The target was a bacterial cytidine deaminase.

Target sequence: MNSPPRPDLDQLLAAARSVRRPLTLPRDCFAGKVGAALVTAEGDLFTGVNLDLACGIGFCAEHSAVAEMLKTHQTRVVAVAAVGRRGVLPPCGRCRELLIQIDPANANAEVLVAPGQTVPLGELLPRHWYPSEADAEA

Starting nanobody, numbered sequentially along the chain: EVQLQASGGGLVQPGGSLRLSCAASGIKLSDYLVSWYRQAPGKQREVVATINPLGGTAYQDSVEGRFTISRDMAKNTVYLQMNSLKPEDTAVYFCNALNLRNASENYWGQGTQVTVSS

Backbone model:
């Protein structure tokens, strides 16, 4: 049996762009300046937008996409992309940590860092502080 | 049983206009991310314009201001209005419908040729 068809990287980028719709909130706060999309090992697609409020309240677009994915109990991501005002936006360090901590296999996730260019997540977080299961055994 | 029919291509002079149509059967296009892609010989496929289920649109920088994506829910059809056409817009254009909640629903139409030449 063939695996379900999965979107190509340009389709993943298109999905991220499609949800990027800046929304002005009261007191010069914003949502949706960044859109993100991810594809799971099961072939499902999830999207998210960022939130930027006062007092440090908010989250990255990748956080909300991961939250949608986790509602289905999926943890394995095969590709992820985010887009901001100037185009492709590589994940911040917090989002890199988020992805690796929910499933160690996500070190192999393809992260879009420029149009048509991906890097495995493990290369973007090579010496992460959170110990693996093997490191934690005594 | 799901079919997307892309049409409206042709030969046009620089500065001219064309309207591409993507008509669907077997799915309701308003539930999908609908995109126009194009591919010129020897080049990678690129997304040109998208419209999401909420009606939000996005465009490639090189076509913004010249191309407009729209949909007609009654006709289950998505359009690409292409104005101020340039030779670099010459390509085969494809429509795609992608379910943002189920990537296995990923449907492609056959291409329609657009040629911008004197």

All structures and binding effects described here were computed rather than measured and, however plausible, remain predictions.

The first candidate, p.Thr50Glu in CDR2, was inferior by the score to the starting design, which remained the baseline. Thr50 had rested against the target's helical Ala14, whereas the glutamate formed a salt bridge with target Arg17. Elsewhere, CDR3 gained contacts, but binder Leu33 lost target Ala15 and binder Tyr37 lost target Asp10. The charge pair may not have repaid the packing given up along the helix.

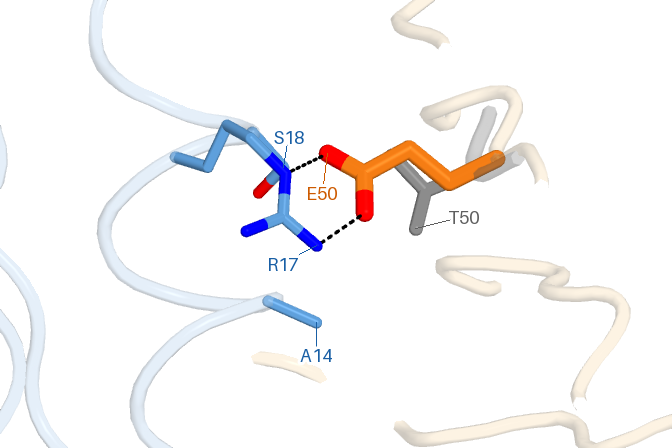
The site of p.Thr50Glu, with the old side chain in gray, the new one in orange and target Ala14, Arg17 and Ser18 in blue. The close-ups each come from a single predicted structure, whose polar contacts are dashed; the text counts only contacts that most of the models share.

The pair p.Gly56Ile/p.Asn106Ser brought a large predicted loss, and the binder could not be placed reliably. Gly56 in CDR2 had only grazed target Arg21, while Asn106 in CDR3 had hydrogen-bonded to target Gln11. A shorter serine might not reach that partner, and isoleucine might strain a loop built around glycine, but the two effects could not be separated.

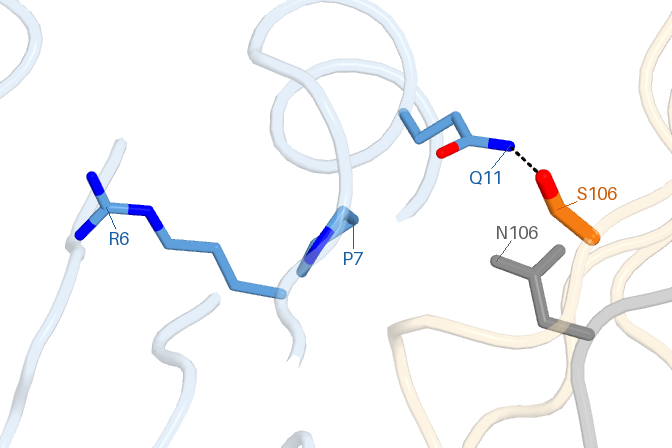
The p.Asn106Ser mutation beside target Arg6, Pro7 and Gln11.

With p.Thr57Ile in CDR2, predicted affinity was higher, and this candidate became the baseline. Neither threonine nor isoleucine touched the target consistently, so the contacts did not explain the gain. An indirect effect on the shape of CDR2 was one possibility.

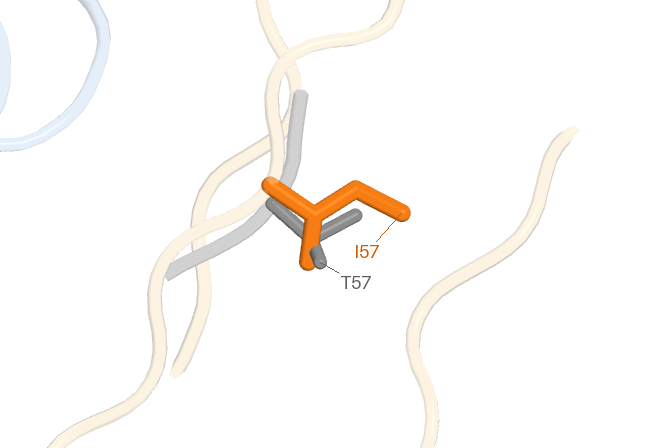
The p.Thr57Ile mutation, with no target residue near enough to be drawn.

The modelled interaction became much weaker with p.Leu33Pro in CDR1, and no dependable binding arrangement emerged. Leu33 had lain against Ala15 of the target helix. Proline offers less nonpolar reach, lacks a backbone amide hydrogen and restricts the chain, so it may have both removed that contact and distorted its surroundings.

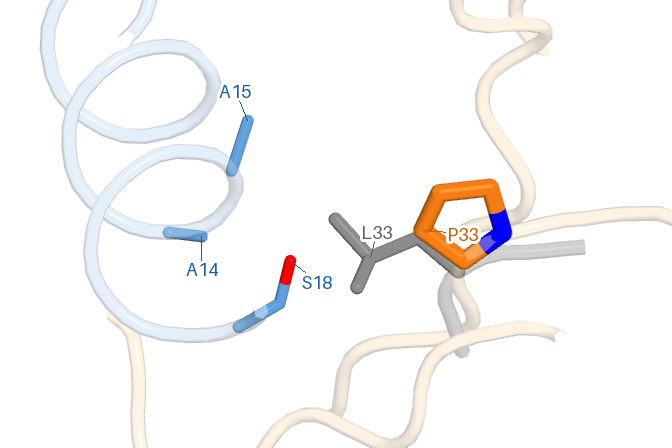
The p.Leu33Pro mutation near target Ala14, Ala15 and Ser18.

The CDR3 candidate p.Asn99Arg/p.Ala103Val was far superior by the score, and both mutations were carried forward. Position 99 made no lasting target contact with either side chain. Ala103 had touched target Pro7 and Leu45; valine kept these, added Arg6 and Gly43, and formed a hydrogen bond between its own backbone and that of Gly43. Binder Arg101 also settled against target Asp44. The branched nonpolar side chain seemed to fill the space between the target's N-terminal loop and its strand more fully, although a contribution from Arg99 could not be excluded.

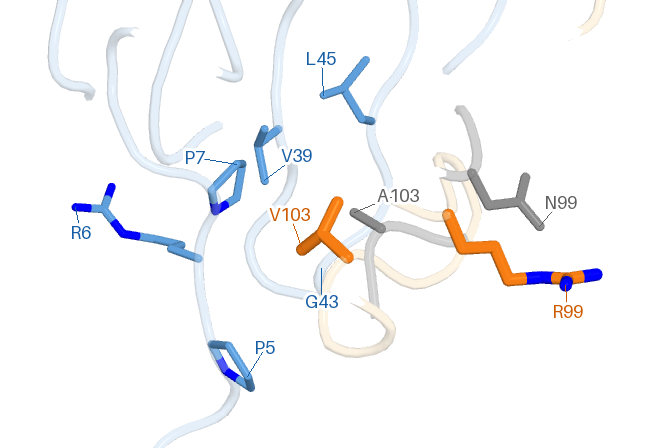
The p.Asn99Arg/p.Ala103Val pair with target Pro5, Arg6, Pro7, Val39, Gly43 and Leu45.

At the adjacent CDR3 position, p.Ser104Ile gave much lower predicted affinity and left the binder's placement uncertain. Ser104 had made only glancing contact with target Pro5. That slight contact offered little explanation, though a bulky, branched residue may have been incompatible with the local loop shape.

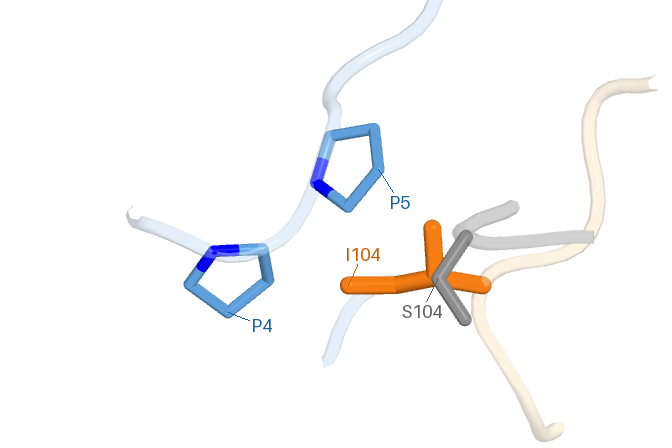
The p.Ser104Ile variant laid onto the earlier design's pose, near target Pro4 and Pro5.

A large predicted loss followed p.Ser35Arg in CDR1, for which no trustworthy complex was obtained. Ser35 had sat just within reach of target Ala14. A long, charged side chain probably found too little room against this face of the helix.

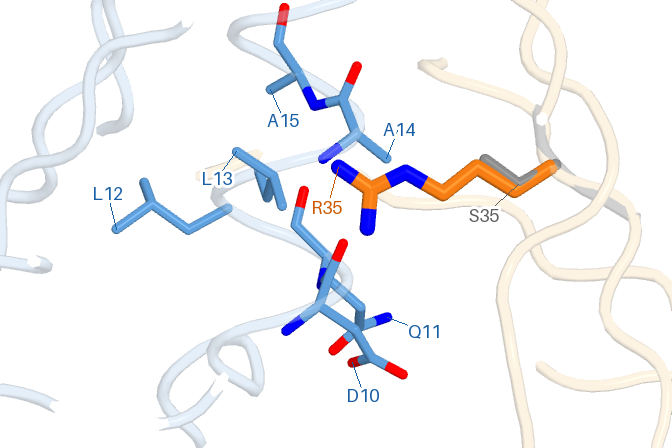
The p.Ser35Arg variant laid onto the earlier design's pose, beside the target stretch from Asp10 to Ala15.

Removing the same side chain, in p.Ser35Gly, made the modelled interaction much weaker. The light touch on target Ala14 disappeared and the binder shifted. Although new contacts formed, binder Asn52 lost its hydrogen bond and packing with target Ser18, and binder Leu100 lost its backbone hydrogen bond to target Leu45. A small side chain at position 35 thus appeared to help hold the binder in register.

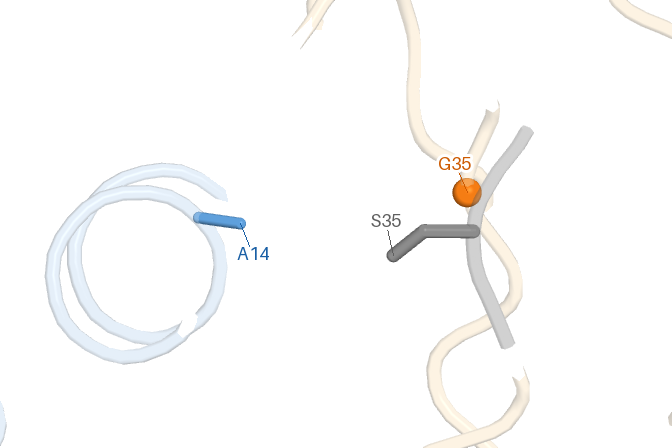
The p.Ser35Gly mutation opposite target Ala14.

The candidate p.Leu54Glu/p.Ser104Gly was far inferior by the score. In CDR2, Leu54 had no regular target partner, and the glutamate merely brushed target Arg21. Gly104 skimmed target Gly43 and Asp44 instead of Pro5. Meanwhile, binder Val103 lost target Pro7 and its backbone bond to Gly43, and binder Arg101 left Asp44. These losses clustered in CDR3, suggesting that glycine had loosened the loop, though it was not tested alone.

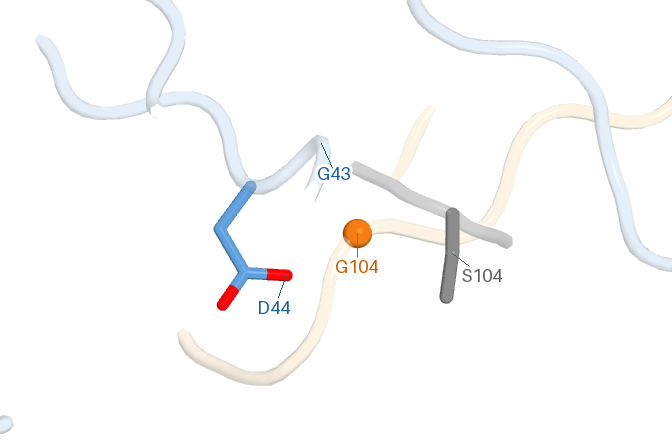
The p.Ser104Gly mutation near target Gly43 and Asp44, with the old binder laid onto the new pose.

Combining p.Ser35Thr/p.Leu54Glu produced a predicted gain, and this candidate became the baseline. Thr35 touched target Ala14 as lightly as serine had, and Glu54 had no persistent partner, so the contacts did not reveal which mutation helped. Threonine keeps the hydroxyl and adds only a methyl group, which may suit a confined site. The tolerance of Glu54 here also made Gly104 the likelier cause of the preceding loss.

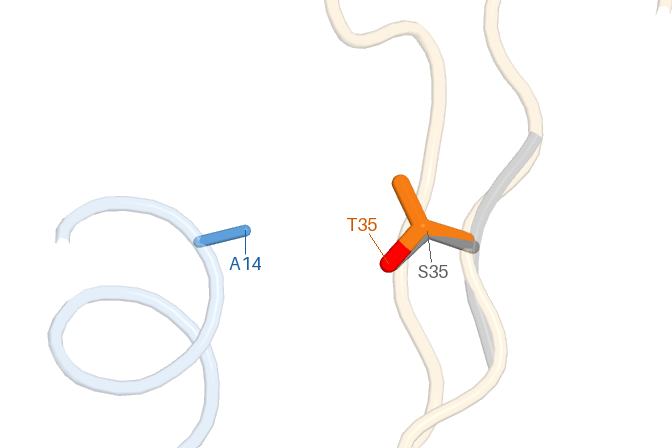
The p.Ser35Thr mutation opposite target Ala14.

Predicted affinity was much lower for p.Leu98Tyr/p.Arg101Trp, and the model did not settle on a credible complex. Within CDR3, Leu98 had packed against target Pro7, and Arg101 had lain along target Asp44 and Phe46. Either aromatic ring might have crowded the loop's fit, and this candidate could not distinguish between them.

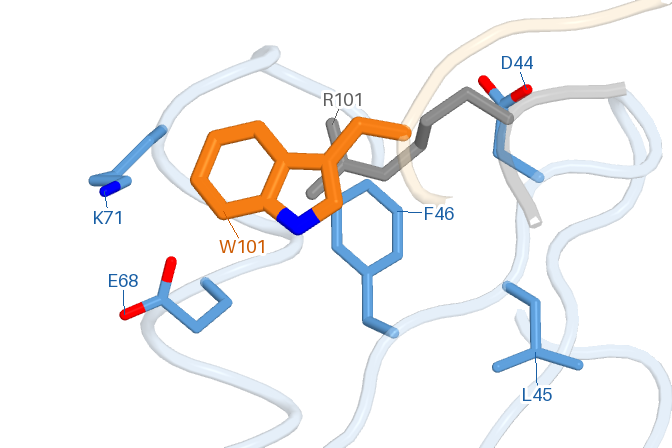
The p.Arg101Trp mutation with target Asp44, Leu45, Phe46, Glu68 and Lys71.

The mutations p.Leu33Val/p.Leu100Phe together incurred a large predicted loss. The shorter Val33 no longer reached target Ala15. In CDR3, Phe100 preserved the leucine's packing and backbone hydrogen bond with target Leu45, and extended to target Ala15 and Thr47. A broader footprint was therefore not enough; the loss could have reflected the missing Leu33 contact, an awkward fit of the ring, or both.

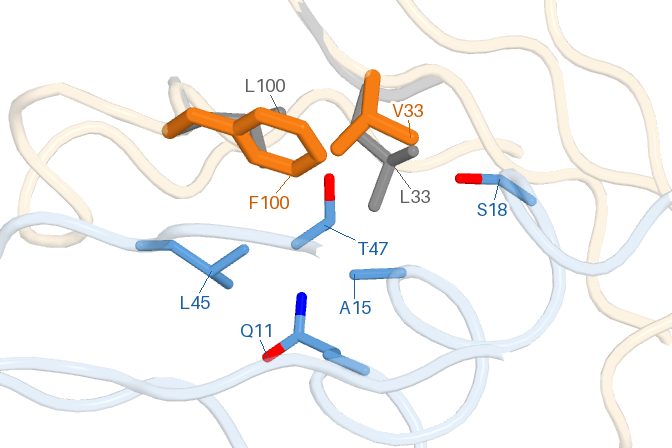
The p.Leu33Val/p.Leu100Phe pair with target Gln11, Ala15, Ser18, Leu45 and Thr47.

For p.Leu100Ser/p.Asn106Tyr, the modelled interaction was much weaker. Ser100 gave up the backbone bond to target Leu45 and only grazed Leu45 and Phe46. Tyr106 retained a hydrogen bond to target Gln11, lay along Pro5, Arg6 and Pro7, and bonded to the Arg6 backbone. Other contacts formed, but binder Leu33 lost target Ala15, binder Arg101 lost Asp44, and framework Arg45 lost its salt bridge to Asp10. Weakened anchoring on the strand was a plausible cause, although the tyrosine may also have displaced the binder.

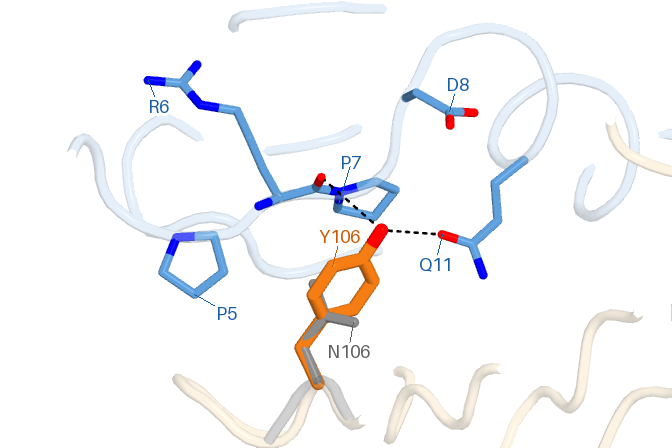
The p.Asn106Tyr mutation near target Pro5, Arg6, Pro7, Asp8 and Gln11, with the old binder laid onto the new pose.

On its own, p.Leu98Tyr was far inferior to the baseline by the score. The side chain left target Pro7 to lie against Leu45 and hydrogen-bond to the Gly43 backbone. Binder Arg101 gained a salt bridge to target Glu68, among other new contacts, but binder Leu100 lost its backbone bond to Leu45, Val103 lost Arg6, and the salt bridge from binder Arg45 to Asp10 broke. The ring apparently rearranged CDR3 unfavorably, and could have accounted for the earlier loss without any harm from Trp101.

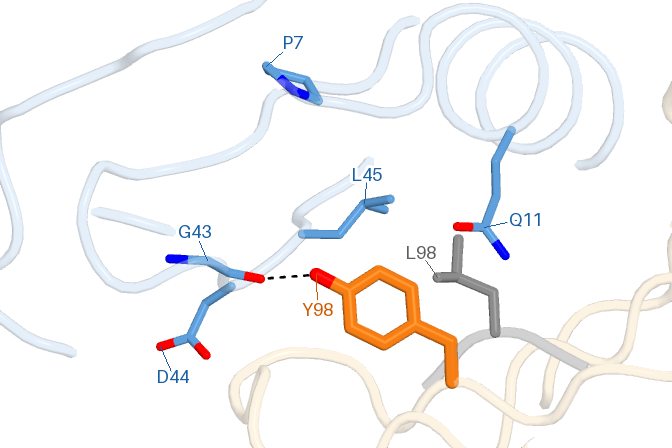
The p.Leu98Tyr mutation with target Pro7, Gln11, Gly43, Asp44 and Leu45.

Predicted affinity was essentially unchanged by p.Arg101Leu, which was not retained. Leucine lay against target Asp44 and Phe46 as arginine had, although binder Val103 lost contact with target Leu45. This suggested that position 101 contributed through its aliphatic portion, with little need for a positive charge.

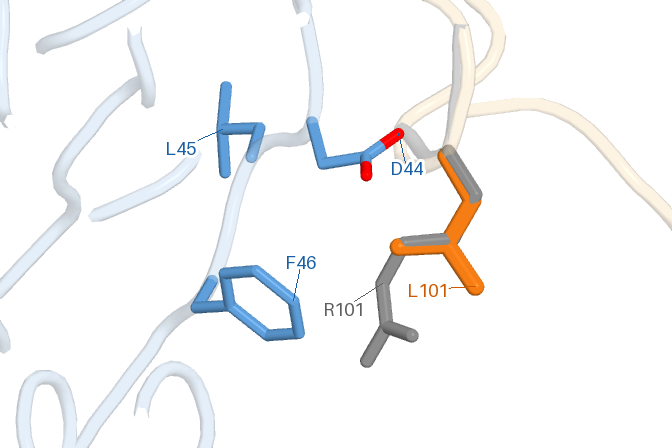
The p.Arg101Leu mutation beside target Asp44, Leu45 and Phe46.

The single mutation p.Leu100Asp caused a large predicted loss. Aspartate kept both the packing and the backbone hydrogen bond with target Leu45, and the only contact lost was between framework Trp108 and target Gln11. The contacts alone therefore explained little. Placing a carboxylate against a nonpolar leucine probably carried a cost in lost hydration that the backbone bond could not offset.

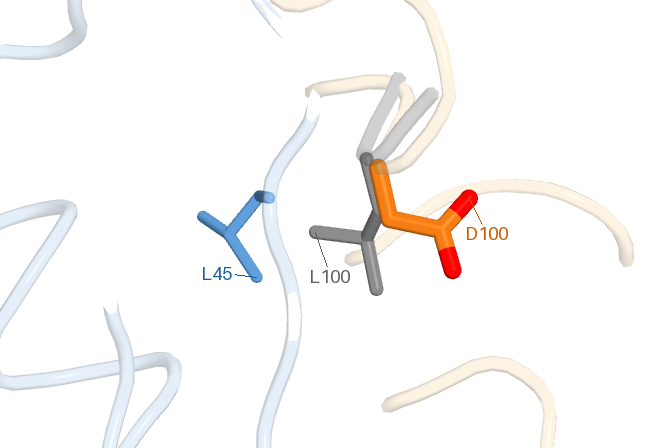
The p.Leu100Asp mutation against target Leu45.

The CDR2 candidate p.Ala58Tyr/p.Tyr59Asp was about level with the baseline by the score and was not adopted. Tyr58 kept the alanine's contact with target Arg17 and added a hydrogen bond to it, while position 59 had no stable target contact before or after. Either the added bond was worth little, or the loss of Tyr59 cancelled its benefit.

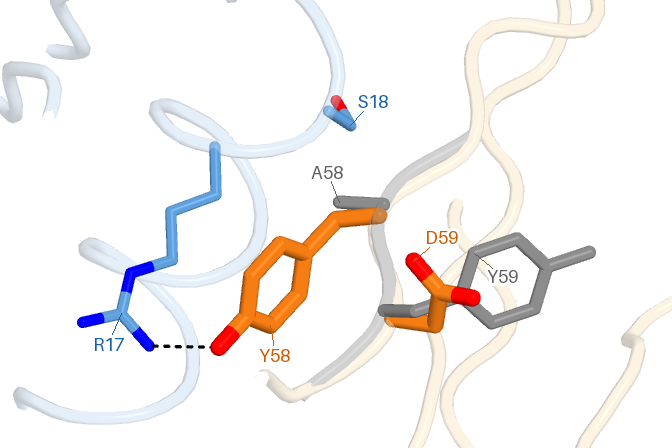
The p.Ala58Tyr/p.Tyr59Asp pair near target Arg17 and Ser18.

The best design overall therefore carried p.Ser35Thr/p.Leu54Glu/p.Thr57Ile/p.Asn99Arg/p.Ala103Val. Its predicted affinity was much higher than that of the starting nanobody, and its interface was modelled with confidence.

Final sequence: EVQLQASGGGLVQPGGSLRLSCAASGIKLSDYLVTWYRQAPGKQREVVATINPEGGIAYQDSVEGRFTISRDMAKNTVYLQMNSLKPEDTAVYFCNALRLRNVSENYWGQGTQVTVSS

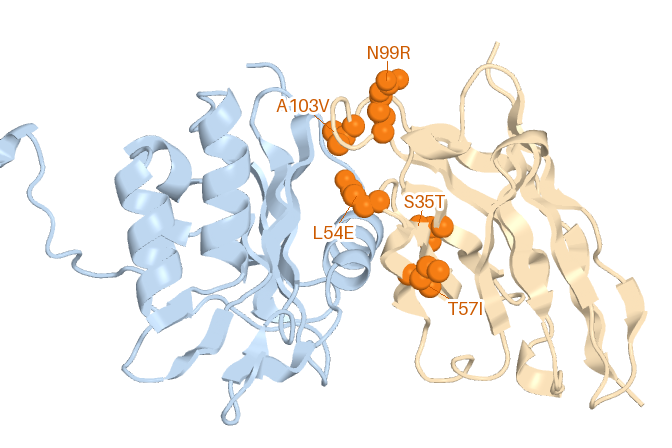
The whole final complex, with the target in pale blue, the binder in pale orange and the side chains that differ from the start as orange spheres.

Overall, the predictions favored a binder that held the target's N-terminal loop, helix and strand together. In CDR3, this meant medium-sized aliphatic side chains: Leu98 against target Pro7, Leu100 against Leu45, and Val103 between the Pro5 to Pro7 stretch and the strand. The backbones of Leu100 and Val103 also hydrogen-bonded to target Leu45 and Gly43, respectively. Position 101 accepted arginine or leucine over target Asp44 and Phe46.

Along the helix, the favored design placed nonpolar Leu33, Val47 and Ala58 against target Ala15, Ala14 and Arg17, respectively, with a small hydroxyl-bearing residue at position 35. Its polar anchors were Asn52 on target Ser18, Asn96 and Asn106 on Gln11, where Trp108 also packed, and framework Arg45 paired with Asp8 and Asp10. Several of these were never mutated, so their importance was inferred from contacts alone.

The predictions argued against proline at binder position 33, arginine or glycine at 35, glutamate at 50, tyrosine at 98, aspartate at 100 and isoleucine at 104. Less certainly, because they were tested only in pairs, they discouraged valine at 33, serine or phenylalanine at 100, glycine at 104 and replacement of Asn106. Extra salt bridges and hydrogen bonds did not in themselves yield a predicted gain, and the favored candidates were those that preserved the existing fit or extended it modestly.